# Designing a minibinder for rice autophagy-related protein 8D

The target is autophagy-related protein 8D from Oryza sativa subsp. japonica.

Target sequence: MKPRPFKEEFTLEERAKESAAMIASYPDRIPVIVEKFSRSNLPEMEKRKYLVPCNMPVGQFIFILRSRLHLSPGTALFVFVNNTLPQTAQLMGSVYESYKDEGDGFLYLCYSSEKTFG

Starting binder sequence: ESYAEQARRPLNILLDFLVTEPEWGEDGDAGLDAYDLLFALMEELRRQGAARGVPAEEAWRIIMDTLRERRPRWRRLFELIRRRRAQ

Co-folded model of the target and the binder:
Amino acid sequence: MKPRPFKEEFTLEERAKESAAMIASYPDRIPVIVEKFSRSNLPEMEKRKYLVPCNMPVGQFIFILRSRLHLSPGTALFVFVNNTLPQTAQLMGSVYESYKDEGDGFLYLCYSSEKTFG
Amino acid sequence: ESYAEQARRPLNILLDFLVTEPEWGEDGDAGLDAYDLLFALMEELRRQGAARGVPAEEAWRIIMDTLRERRPRWRRLFELIRRRRAQ
């Protein structure tokens, strides 16, 4: 069963209110939505919404996602923002400032077993 | 950069992440996921130490000292883990 995209399930006002509240309560963290690329055969993630420390490297967040998905070491996992693969050494706070949704304040990440066009 | 500094950084960041996960509305298995994530990172840091020639007991001491140093922030997490292990 495919869950509805977060943006389709909640109104802009609901999303913006939630992200603002999270940031107000935890200013050293960023609100992140993680969703599966619709054509990927990877498992659906039950938890989509994360409160991530700004100083966490992308690589460490990917490690967390792999664990929550229970992926074997050989299973490919690619995490995208705006159809771009962020560098694993880049900090999640930097990715947030570059790619956050200006309307609702969430950072949207998409995961897949394959690169977008390959 | 020393092994101690290299190991403490990802440990502290993971610990900061895990402290808010139960608070942010997660029920049930949050403590078990946190436990698995923490032990997976601890094993990886030990392997990195071995690759750099750090004796296993020294690597474990550094990891455990980091966890003990952060104990006031970890009371909620450790309490969740302890409760689930007592089931």

All structures and outcomes here are computed predictions, not measurements, and real binding may differ.

## V19R + W24M

On the binder's first helix, V19 makes no lasting target contact and W24 only grazes target K47. What happens with arginine and methionine in their places?

The pair is predicted to be neutral, so the starting design remains the parent sequence. Neither new side chain engages the target, which may explain the indifference.

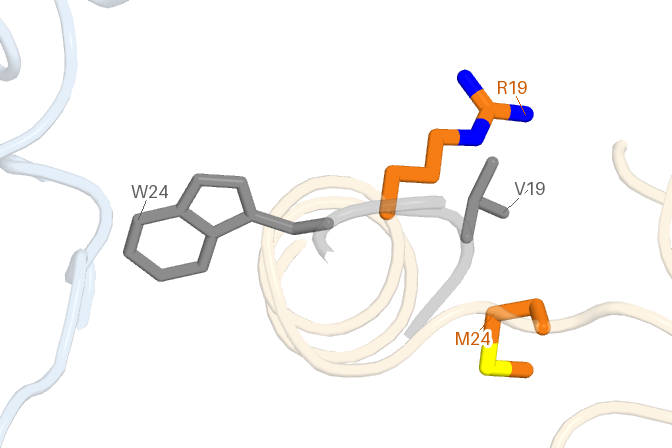
V19R + W24M, with the old binder laid onto the new pose; close-ups show old side chains in gray, new ones in orange and any nearby target residues in blue. In every panel, a dashed line is a polar contact in that particular model; the description keeps to bonds found in a majority of the models.

## I13N + G31L

Binder I13 rests against target N55 and M56, while binder G31, on the second helix, has no steady partner. How does a candidate with asparagine and leucine fare?

It is expected to enhance affinity and becomes the parent sequence. N13 stays against target M56 and hydrogen-bonds to the backbone of N55. L31 makes no steady contact, though leucine favors a helix more than glycine does. Either swap could be responsible.

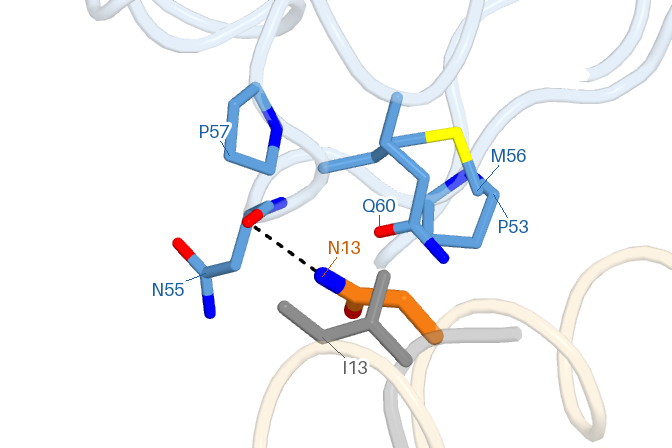
I13N beside target N55, M56 and Q60.

## W24Q + E26D

In this parent sequence, binder W24 lies against target M22, P31, K49, Y50 and L51, and binder loop residue E26 brushes target K47 and K49. What if both side chains shrink?

The change is predicted to be slightly beneficial, and both swaps are kept. Q24 still touches target L51 and hydrogen-bonds to K47, while D26 forms a salt bridge with that lysine. These polar contacts may make up for the lost aromatic packing.

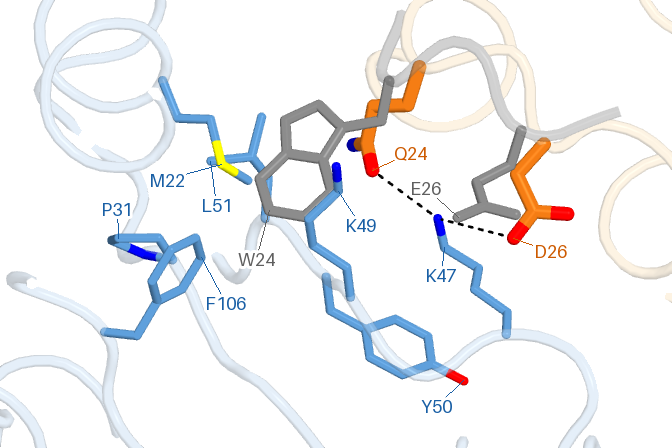
W24Q + E26D near target K47, K49, Y50 and L51.

## D33N + E57A

Binder D33, on the second helix, forms a salt bridge with target R68; binder E57, on the third, has no steady target contact. What follows when both lose their charge?

The candidate is predicted to be severely deleterious and is dropped. It cannot be placed on the target with confidence, so contacts cannot tell us which swap is responsible.

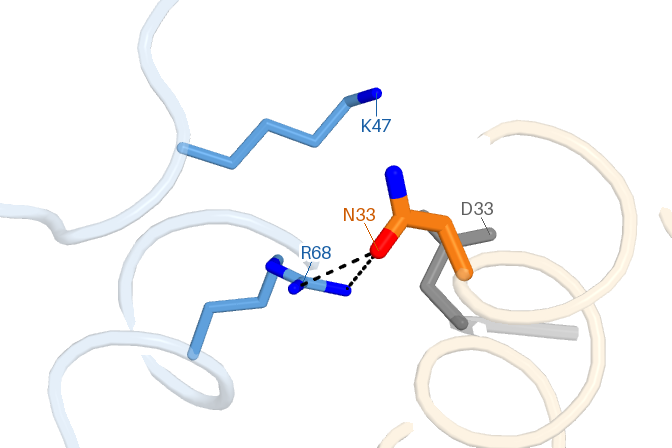
D33N near target K47 and R68, with the old binder laid onto the new pose.

## P10Y + D33N + L41Q

Binder P10, on the first helix, hydrogen-bonds through its backbone to target Q60. On the second helix, D33 pairs with target R68 and L41 skims target Q60 and F63. What do tyrosine, asparagine and glutamine do here?

Together they are expected to enhance affinity, and all three are carried forward. Y10 keeps the backbone bond and lies against target P57 and Q60. Q41 hydrogen-bonds to target Q60 and touches F63, and binder N13 now bonds to Q60 too. N33 loses the salt bridge and only grazes target H70. The fuller engagement of Q60 plausibly drives the gain, and D33N is evidently tolerable in this company.

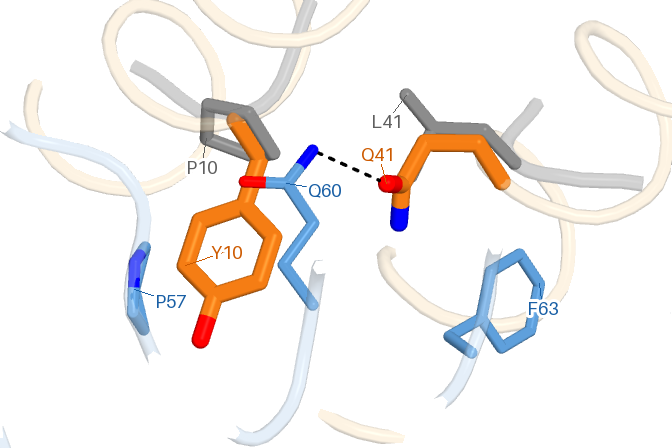
P10Y + L41Q around target P57, Q60 and F63.

## Y10S

Binder Y10 covers target P57 and Q60. What if serine offers a hydroxyl without the ring?

This swap is predicted to be harmful, so tyrosine stays. S10 retains the backbone bond to Q60 but none of the packing, and binder N13 loses its bond to Q60. Although binder R9 now touches target P57, position 10 seems to need enough reach to lie against Q60.

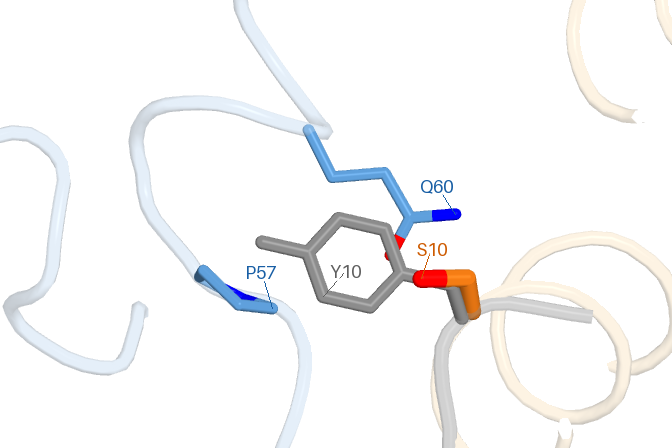
Y10S beside target P57 and Q60.

## E44N

Binder E44, on the second helix, leans on target F63. How does a shorter, uncharged asparagine compare?

It is expected to reduce affinity and is set aside. N44 scarcely reaches the ring. Glutamate's extra methylene probably supplies useful packing, and asparagine is also a poorer helix former.

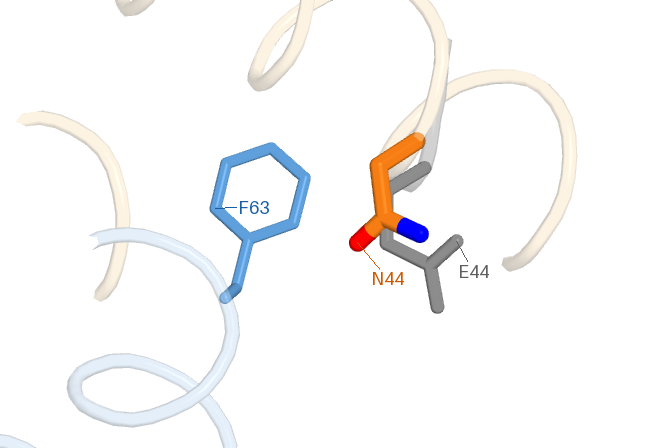
E44N beside target F63.

## P22V

Binder P22, late in the first helix, has only a glancing contact with target R68. What does valine change?

The swap is predicted to be beneficial and joins the parent sequence. V22 has no steady target contact, but its binder neighbors gain some: T20 hydrogen-bonds to target R29, Q24 meets target L51, and D26 forms a salt bridge with target K47. Removing proline may let the helix present these residues better.

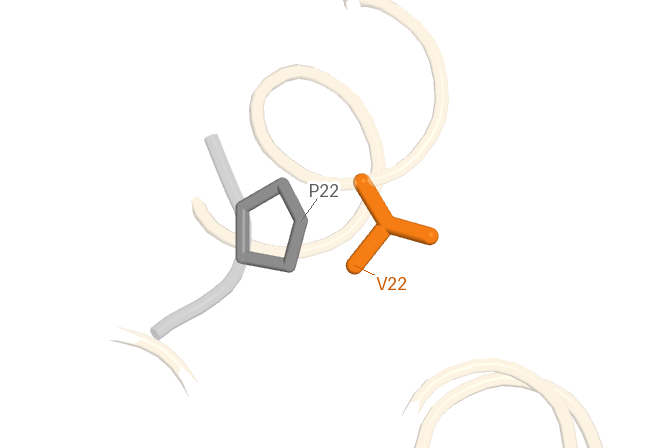
P22V, with the old binder laid onto the new pose.

## A7V + D27S + W60R

Binder A7 and W60, on the first and third helices, lack steady target contacts, and loop residue D27 just brushes target K47. What comes of replacing all three?

The predicted effect is neutral, and the parent sequence stands. None of the new residues engages the target. Elsewhere, binder D29 gains a hydrogen bond to target H70 while binder L14 and L37 leave target I64, perhaps an even trade.

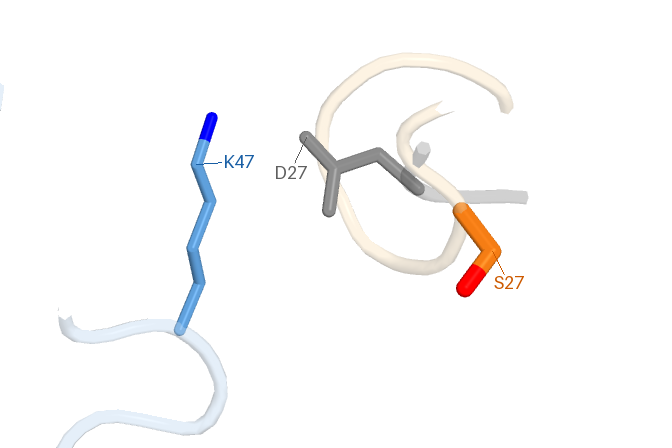
D27S near target K47.

## D26E + G28E

Binder D26 pairs with target K47, and binder G28, at the start of the second helix, has no lasting partner. What if both become glutamate?

Affinity is expected to stay about the same, and neither swap is kept. E26 preserves the salt bridge, while E28 finds no partner. The flexible lysine apparently accepts either length of acid.

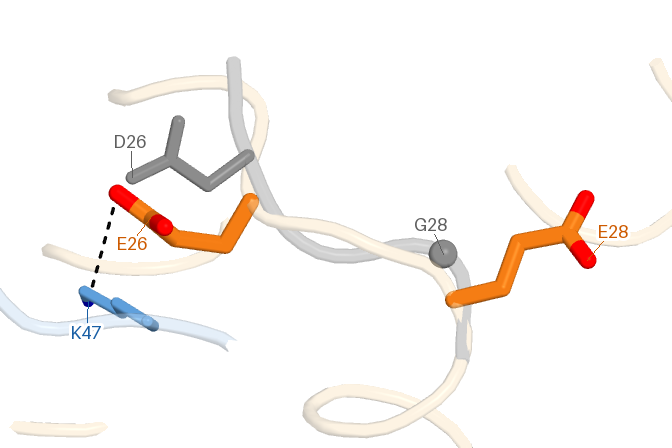
D26E + G28E near target K47.

## N33D + W60R + L80A

Binder N33 grazes target H70, while W60 and L80 on the binder's third helix make no steady target contact. How does restoring aspartate, alongside arginine and alanine, play out?

The candidate is predicted to be harmless but is not adopted. D33 regains the salt bridge with target R68 and hydrogen-bonds to S67; the other two stay disengaged. This suggests the bridge is dispensable, although the accompanying swaps could mask a benefit.

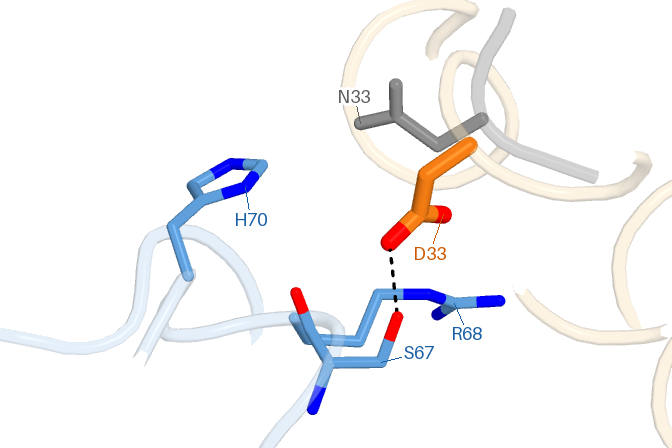
N33D among target S67, R68 and H70.

## L14T + E23R + A40V

On the binder's first helix, L14 touches target I64 and E23 hydrogen-bonds to target Y26; on the second, A40 sits against target F63. What happens with threonine, arginine and valine?

The combination is expected to reduce affinity sharply and is discarded. T14 trades I64 for a hydrogen bond to target Q60, while R23 and V40 keep their predecessors' partners. Binder F17 loses target V52 and F61, and binder Y10 loses target P57. A polar residue at 14 or extra bulk at 40 may unsettle the hydrophobic packing, but no single swap can be blamed.

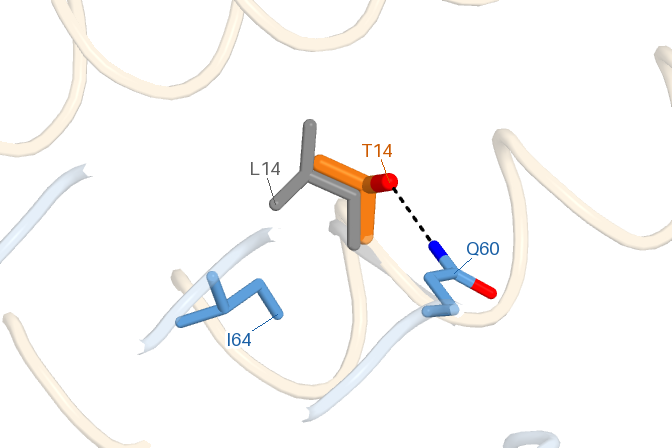
L14T near target Q60 and I64.

## Y10Q + D26E

Binder Y10 lies on target P57 and Q60, and binder D26 pairs with target K47. How do glutamine and glutamate compare?

They are predicted to be neutral, leaving the parent sequence unchanged. E26 keeps the salt bridge, and binder R9 takes over at target P57. Unlike serine, Q10 still lies against target Q60, suggesting that reach matters more here than aromaticity.

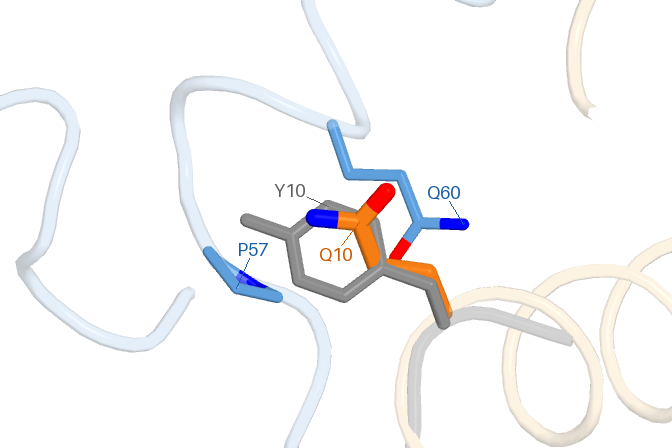
Y10Q beside target P57 and Q60.

## D29E

Binder D29, on the second helix, sits near the similarly charged target E46. What does lengthening it do?

Little change in affinity is expected, so aspartate stays. E29 hydrogen-bonds to target H70 but remains near E46, and binder L14 loses target I64. Any repulsion probably persists.

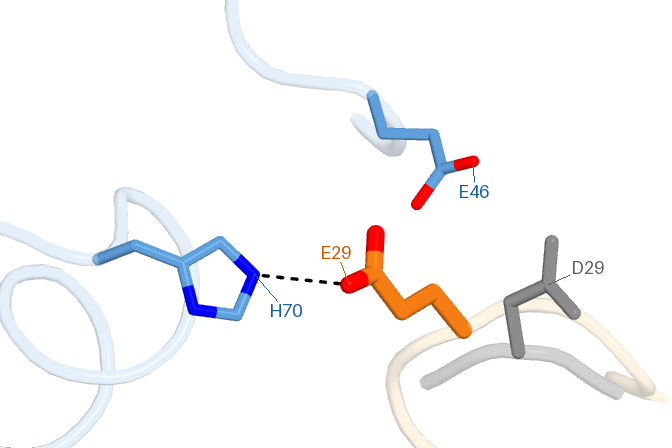
D29E near target E46 and H70.

## A4L

Binder A4, early in the first helix, has no steady target contact. What about leucine?

The swap is predicted to be harmless and is not retained. L4 also finds no partner, so its added bulk presumably goes unused.

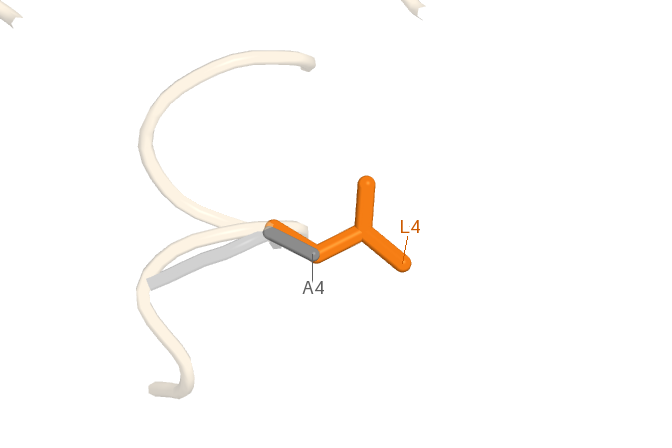
A4L, with no target residue close enough to draw.

## Y10P + N13W + N33D

Binder Y10 covers target P57 and Q60, binder N13 bonds to target N55 and Q60 while touching M56, and binder N33 skims target H70. What do proline, tryptophan and aspartate bring?

This candidate is predicted to be deleterious and is dropped. W13 hydrogen-bonds to target N55 and spreads over N55, M56, P57 and Q60, but P10 hardly reaches Q60 and D33 only grazes target R68. Binder F17 also loses target V52. Tryptophan's broad contact may not repay the lost hydrogen bonds to Q60.

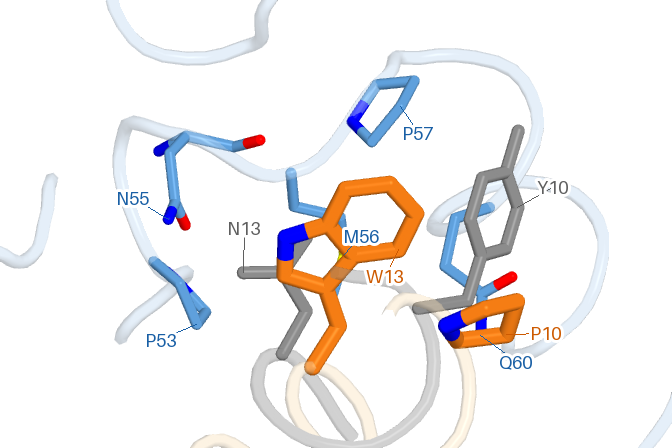
Y10P + N13W near target N55, M56, P57 and Q60.

## N33Q

Binder N33 only just reaches target H70. What does one more methylene do?

The prediction is neutral, and asparagine stays. Q33 rests against H70 and hydrogen-bonds to it, so these contacts seem to add little.

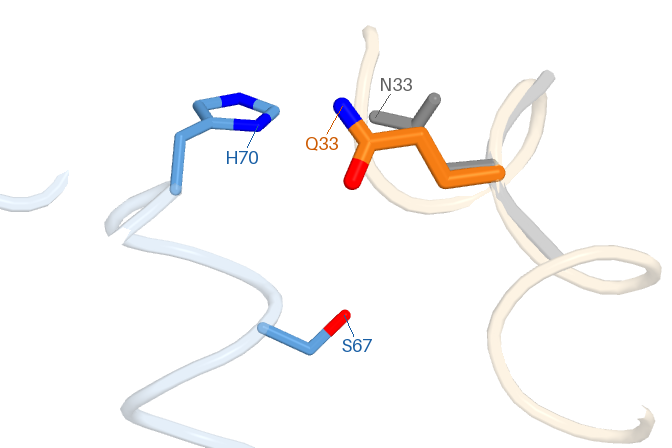
N33Q near target S67 and H70.

## P10Y + I13N + P22V + W24Q + E26D + G31L + D33N + L41Q

The best design is the parent sequence established by P22V. Its interface is modelled with confidence, and together its swaps are expected to enhance affinity greatly over the start.

Final binder sequence: ESYAEQARRYLNNLLDFLVTEVEQGDDGDALLNAYDLLFAQMEELRRQGAARGVPAEEAWRIIMDTLRERRPRWRRLFELIRRRRAQ

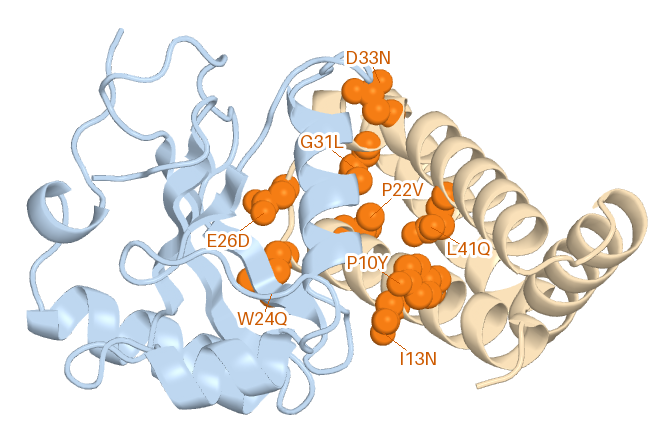
The final complex, with the target pale blue, the binder pale orange and side chains that differ from the start as orange spheres.

So what does this target want? The predictions favor a hydrophobic center. Binder F17, never itself varied, nestles among target Y50, V52, P53, M56, F61 and I64. Binder L14 and L37 also meet I64, while binder L37, A40, Q41 and E44 surround target F63.

Around that center, they favor well-placed polar groups: a long side chain such as tyrosine or glutamine at binder position 10, amides at 13 and 41 to engage target Q60, glutamate at 21 for target K47 and R68, and either acid at 26 for K47. Valine is preferred to proline at binder position 22, while position 33 appears tolerant of aspartate, asparagine or glutamine.

They disfavor shortening binder residues 10 and 44, and strongly disfavor L14T + E23R + A40V and D33N + E57A as combinations. Extra hydrogen bonds to target S67 or H70 bring no clear predicted gain.